Scientist: The target is a death domain-containing protein from Haloarculaceae: MDPLTPFDDDLIEQAAAEAGLDAVTLRERLVDHHDHAATTPGIDELVMEWRRFLPYEPLVERTADAYLLAVESSIWTEFGQQLSLSDTELRAIKSVHDAQARRVVDGSNFDGYDAMVLRR

The starting minibinder is: NPAFEGLSAIELALAGKAAREKVKKYIEEHGFVSEETEEYLMRQAAEEGKRIYKELYEERNNQ

Here is the predicted structure of the unmutated complex.
């Protein structure tokens, strides 16, 4: 199953164009984020443990394809640091996640947080 | 949980997994876990989470 299954291709293409990034590069960075979550310690476990120990509820919605999470920006910053992403790359990845999440649920679910979409 | 204070989000997920496994194993072996023992296991799990994260980071950056 493609790790990018939860994401609509048009949203990826639009975010790449807006960021001045090649779309293939943005797709690779999106996969890099997924692979990091999937190995550290794993998508299901990461969601479960964040739900147990974060001081807020990160899980907004669970669909057939994905977990939709609302997370503090520091969590995205940590992924960016671990993956050595440029500011441009991190913003582009975050914009794809945000746009996709807002196609699935009302955007008020993410007020004060950043959306994160993890393939299940 | 005070044992997990100061952990990054990814360290927190690793520590949480370790804590669940440690507490489960302890209960299987002893039938019960006191609050004091559970807190001790949580502190061990926090240290394990930090160690695993550091090791994964080092593997990623040394290969």
């Amino acid at each position: 199953m493609d790790p990018l299954t939860p994401f609509d291709d048009d949203l990826i293409e639009q975010a790449a164009a807006e960021a001045g990034l090649d779309a293939v590069t943005l797709r690779e960075r999106l996969v890099d984020h997924h692979d990091h979550a999937a190995t550290t310690p794993g998508i299901d476990e990461l969601v479960m443990e964040w739900r147990r120990f974060l001081p807020y509820e990160p899980l907004v919605e669970r669909t057939a394809d994905a977990y939709l999470l609302a997370v503090e920006s520091s969590i995205w910053t940590e992924f960016g640091q671990q993956l050595s992403l440029s500011d441009t790359e991190l913003r582009a990845i975050k914009s794809v996640h945000d746009a996709q999440a807002r196609r699935v649920v009302d955007g008020s679910n993410f007020d004060g947080y950043d959306a994160m979409v993890l393939r299940r | 949980n005070p044992a997990f204070e100061g952990l990054s989000a990814i360290e927190l997920a690793l520590a949480g997994k370790a804590a669940r496994e440690k507490v489960k194993k302890y209960i299987e072996e002893h039938g019960f876990v006191s609050e004091e023992t559970e807190e001790y296991l949580m502190r061990q799990a926090a240290e394990e989470g930090k160690r695993i994260y550091k090791e994964l980071y080092e593997e990623r950056n040394n290969q």

Colleague: All structures and outcomes here come from computation, not from experimental measurement.

Scientist: What does Y53→H/L56→G do in the binder's second helix?

Colleague: Predicted affinity is essentially unchanged, so the starting design remains the parent sequence. Histidine keeps the tyrosine's hydrogen bonds to target E78 and Q82 but loses its packing against T40. L56 only grazes target T39 and T40, so glycine probably has little to give up.

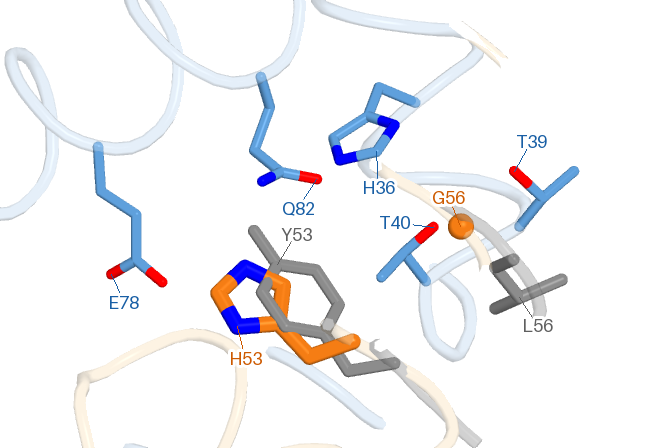
Y53→H/L56→G near target T39, T40, E78 and Q82, with old side chains gray, new ones orange and target residues blue. Here and below, any dashes link polar atoms that lie close in one sampled model; some don't hold up in repeat predictions, and the text doesn't count them.

Scientist: And I10→M/L12→I, in the first helix?

Colleague: Predicted affinity rises, and this becomes the parent sequence. M10 still packs against target T40, E78 and F79 and also reaches L46, though a backbone hydrogen bond to E78 goes. I12 keeps target F53 but loses L54. Flexible methionine may fit this largely hydrophobic patch better than branched isoleucine, but the swaps aren't tested separately.

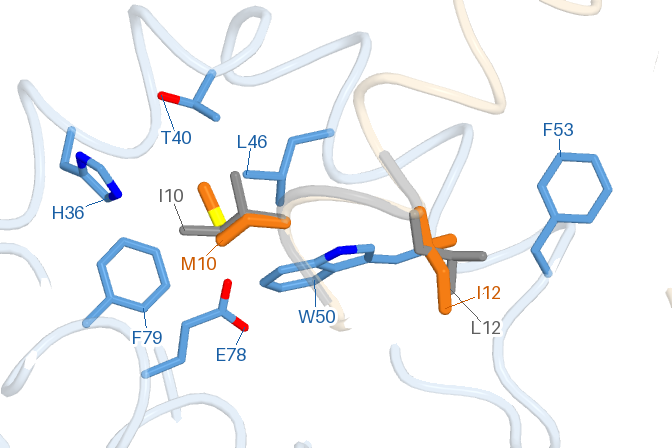
I10→M/L12→I with target T40, L46, F53, E78 and F79.

Scientist: What about Y53→F/Y57→M?

Colleague: That is expected to be a stronger binder, and both swaps carry forward. Without the hydroxyl, binder residue 53 loses its hydrogen bond to target E78, along with its T40 contact, but still packs on Q82, as does M57. Binder M10 trades target L46 for H36 and A37. Burying a hydroxyl costs it its bonds to water, so nonpolar packing may be the better bargain here.

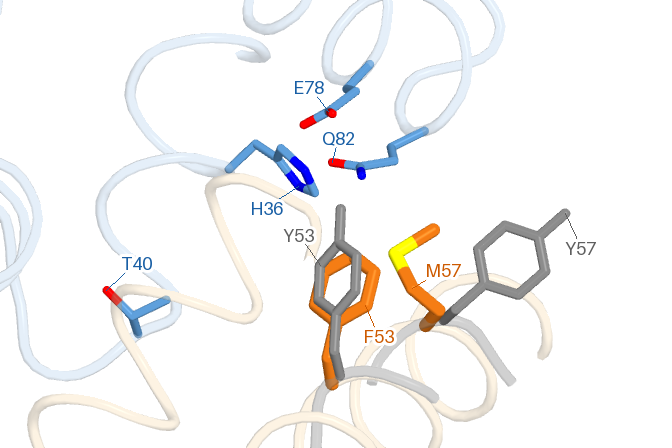
Y53→F/Y57→M beside target H36, T40, E78 and Q82.

Scientist: How does R20→G/L56→Q fare?

Colleague: It is predicted to stabilize the complex and becomes the parent sequence. R20, in the first helix, forms a salt bridge with target E49 but also sits near the positive R52; glycine gives up both the attraction and the repulsion. Q56 packs on target T39 and hydrogen-bonds to the backbone of T40, which leucine's side chain cannot do. Binder R60 also gains a hydrogen bond to the target's Q82 backbone. Either swap could account for the gain.

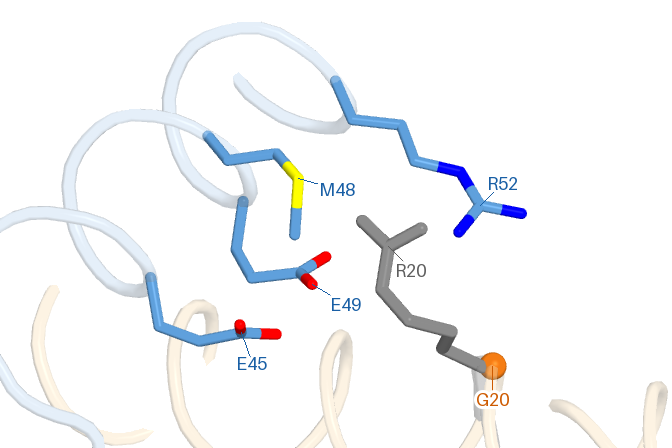
R20→G with target E45, M48, E49 and R52.

Scientist: What happens with L14→N/Q56→K?

Colleague: Predicted affinity falls sharply, so the parent sequence stays. In the first helix, L14 packs on target T40 and P41, while the polar asparagine keeps only P41. K56 hydrogen-bonds to the backbone of T39 instead of T40, and binder M10 and F53 both lose target H36. I suspect the fit along this target loop suffers, despite binder S8 and M10 gaining hydrogen bonds to target E78.

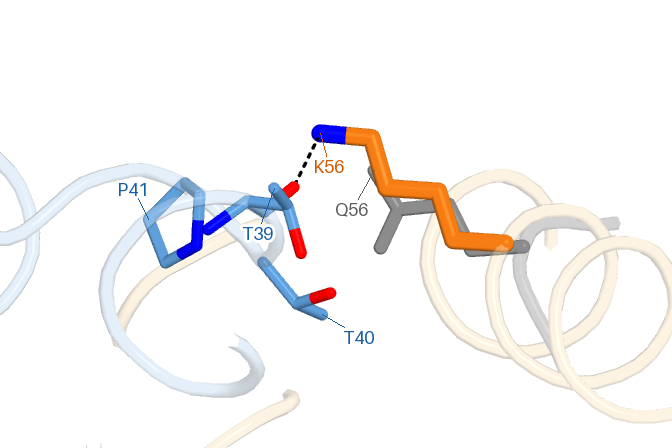
Q56→K next to target T39, T40 and P41.

Scientist: And F4→A/M57→S?

Colleague: A much weaker binder is expected, and neither swap is kept. In the parent sequence, F4 in the binder's N-terminal loop packs on target F53, and M57 on target Q82. Shrinking both plausibly removes useful packing, but the variant can't be placed on the target with confidence, so its contacts are unknown.

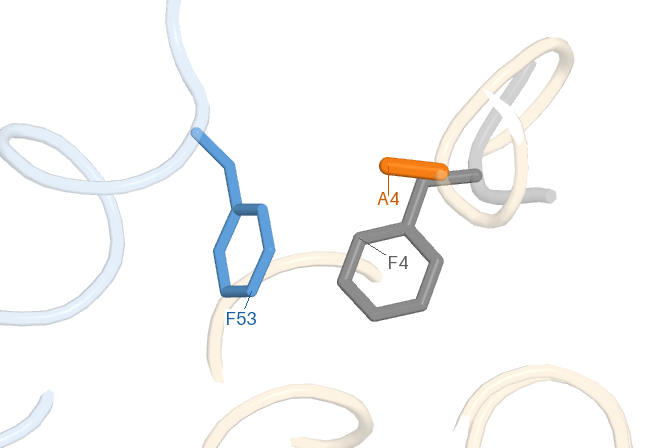
F4→A shown with target F53.

Scientist: What does M42→Y/F53→Y give?

Colleague: It is expected to reduce affinity and is set aside. Y42, in the second helix, packs on target F53 just as methionine does. Binder Y53 adds hydrogen bonds to target H36 and Q82, while M57 shifts from Q82 to H36. The new bonds may not repay the cost of taking the hydroxyl out of water.

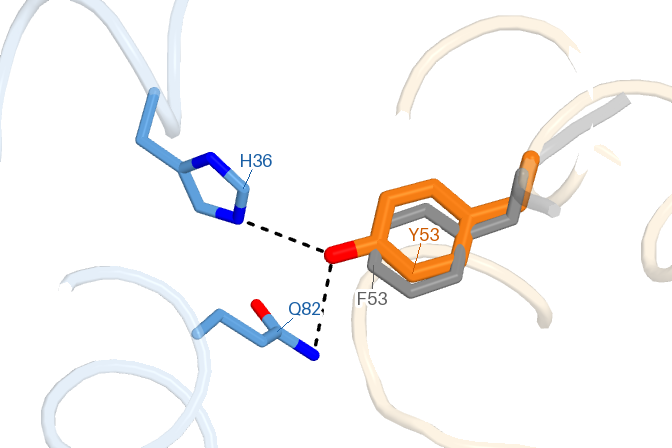
F53→Y in the binder, with target H36 and Q82.

Scientist: How about Q56→L/M57→F?

Colleague: This pair is predicted to destabilize the complex strongly, so it is dropped. Leucine only brushes target T39 and T40 and loses the backbone hydrogen bond. F57 still packs on target Q82. The lost bond is the visible suspect, though a rigid ring at 57 may also fit less well than methionine.

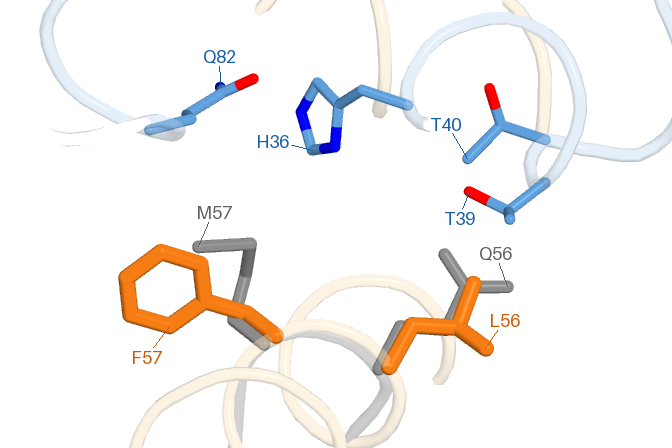
Q56→L/M57→F with target H36, T39, T40 and Q82.

Scientist: What comes of K22→L/M57→E?

Colleague: Predicted affinity falls, leaving the parent sequence in place. Residue 22, in the first helix, has no lasting target contact in either form. E57 hardly reaches target H36 and Q82, and binder F53 loses H36. A charged carboxylate seems a poor substitute for methionine's packing, although an indirect effect of L22 remains possible.

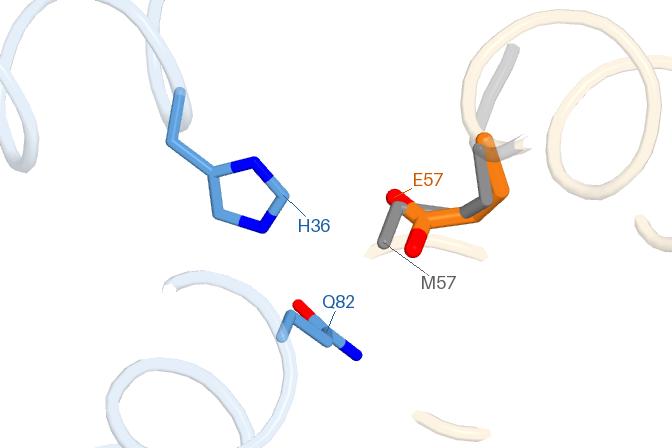
M57→E near target H36 and Q82.

Scientist: And K17→G/M57→E?

Colleague: Predicted affinity drops steeply, and the pair is discarded. K17, in the first helix, packs on target P41 and E45, whereas glycine makes only fleeting contact with E45 and E49. E57 again scarcely meets target Q82. The larger loss than with K22→L/M57→E suggests that K17 contributes, and glycine may also loosen the helix.

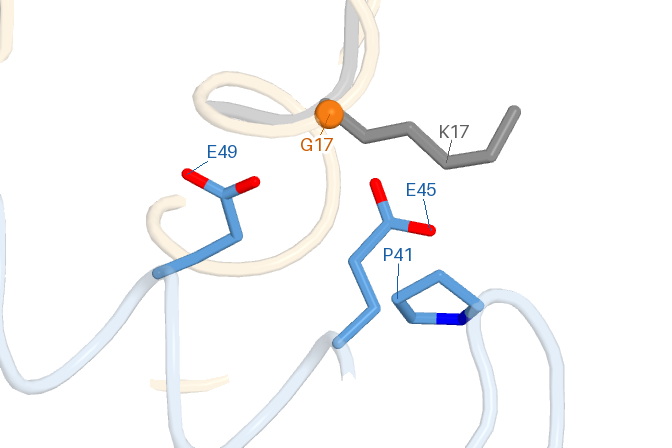
K17→G with target P41, E45 and E49.

Scientist: What about F53→Y/Q56→L?

Colleague: It is expected to be a far weaker binder, so the parent sequence stands. Binder Y53 hydrogen-bonds to target H36 and packs on T40 and Q82, but L56 loses the bond to the T40 backbone, and binder K17 loses target E45. Both variants that put leucine back at 56 show large predicted losses, which points toward glutamine without isolating it.

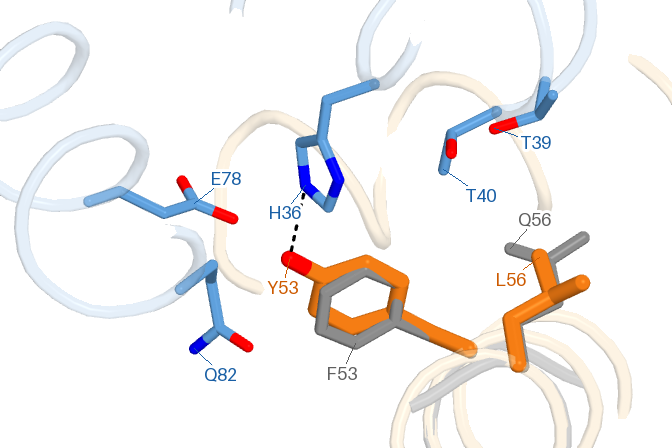
F53→Y/Q56→L in the binder, with target H36, T39, T40 and Q82.

Scientist: How does F4→Y/K17→R turn out?

Colleague: It is expected to reduce affinity greatly and isn't carried forward. Y4 still packs on target F53, and R17 keeps target P41 and E45 while adding a salt bridge to E45. The contacts don't explain this loss.

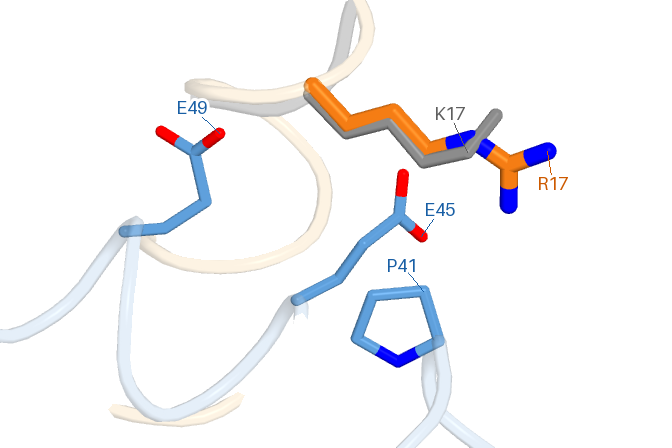
K17→R beside target P41, E45 and E49.

Scientist: And K22→L/F53→Y?

Colleague: That is predicted to destabilize the complex, so neither swap stays. L22 again sits clear of the target. Binder Y53 hydrogen-bonds to target H36 and Q82 but no longer packs on H36. Every return to tyrosine lowers predicted affinity, which suggests phenylalanine suits this spot, though a second swap is always present.

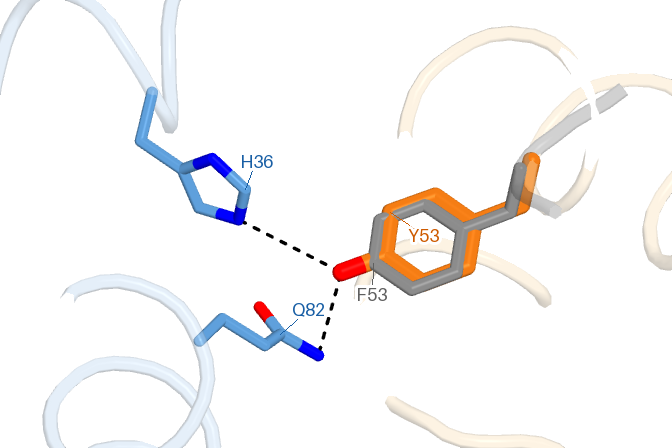
F53→Y in the binder, shown with target H36 and Q82.

Scientist: What does I12→M/G20→Y do?

Colleague: Predicted affinity falls a long way, and the parent sequence is retained. M12 packs on target F53 and L54, which I12 now only skims, and Y20 just grazes target R52. However, binder K17 loses target E45, and binder Q56 and R60 lose their hydrogen bonds to the target backbone. The added bulk may shift the binder enough to disturb distant contacts.

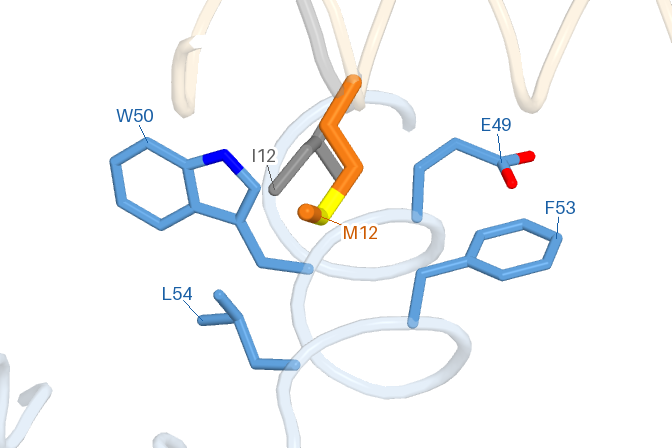
I12→M with target E49, W50, F53 and L54.

Scientist: And I12→T/G20→E?

Colleague: A weaker binder is expected, so these swaps are left out. T12 makes only slight contact with target F53. E20 forms a salt bridge with target R52 but lies near the negative E45 and E49, and binder K17 loses target P41. This mirrors R20: with both charges on the target here, either charge on the binder probably meets some repulsion.

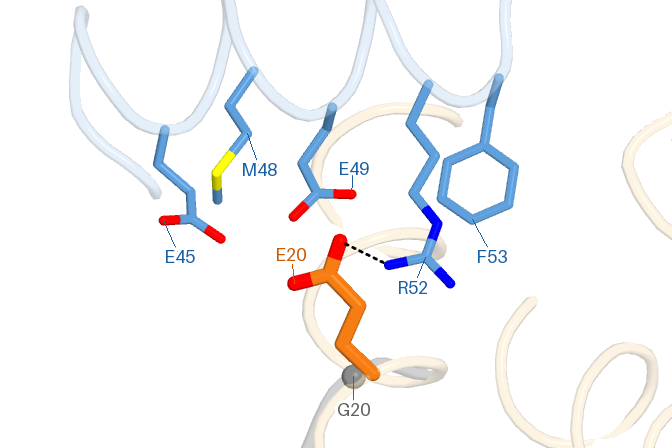
G20→E among target E45, E49 and R52.

Scientist: What about A13→G/M57→P?

Colleague: The complex is predicted to be heavily destabilized, and the pair is not kept. A13, in the first helix, packs on target P41 and L46, which glycine hardly reaches. P57 loses target Q82, binder K17 loses P41 and E45, and binder F53 loses H36. Glycine and proline both tend to weaken helices, so the binder's shape may suffer along with its packing.

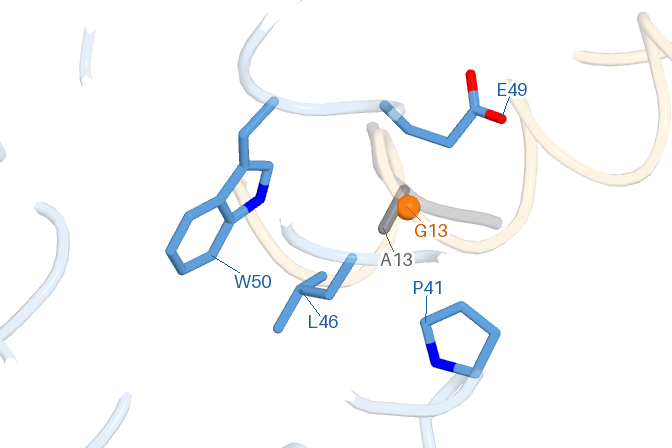
A13→G with target P41, L46, E49 and W50.

Scientist: Which design comes out best overall?

Colleague: The one carrying I10→M/L12→I/R20→G/Y53→F/L56→Q/Y57→M. It is expected to be a much stronger binder than the starting design, and its interface is modelled with confidence. Its sequence is: NPAFEGLSAMEIALAGKAAGEKVKKYIEEHGFVSEETEEYLMRQAAEEGKRIFKEQMEERNNQ

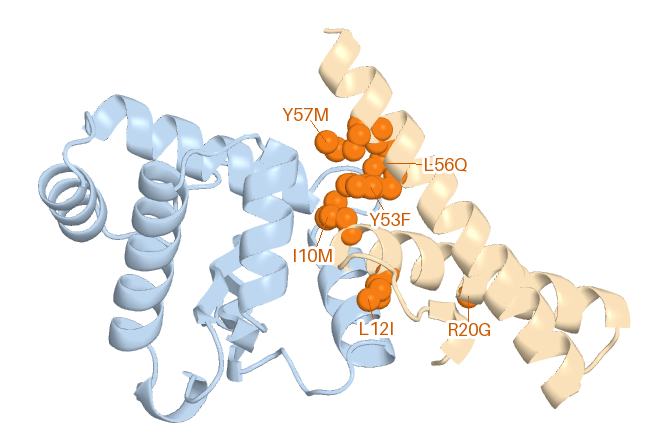
The whole final complex, with the target pale blue, the binder pale orange and side chains that differ from the start as orange spheres.

Scientist: So what does this target want from a binder?

Colleague: The predictions favor mostly nonpolar packing with a few well-placed hydrogen bonds, though paired swaps make each single preference an inference. In the binder's first helix, that means a small A9 against target W50 and I75, its backbone bonded to W50 and E78, and a flexible M10 against H36, L46 and F79. A13, L14 and K17 gather around target P41, with A13 also reaching L46 and K17 reaching E45. Binder F4 and M42 supply hydrophobic cover for target F53.

In the second helix, they favor phenylalanine at 53 against target H36 and Q82, methionine at 57 against Q82, and glutamine at 56 to bond to the T40 backbone. Binder R60 bonds to the target's Q82 backbone and packs on L83.

They disfavor bulk or charge at binder position 20, restoring the hydroxyl at 53, replacing Q56 with leucine or lysine, and trading M57 for a polar, aromatic or helix-breaking residue. Trimming side chains at 4, 13, 14 or 17 also accompanies large predicted losses, and an extra hydrogen bond or salt bridge is no guarantee of higher predicted affinity.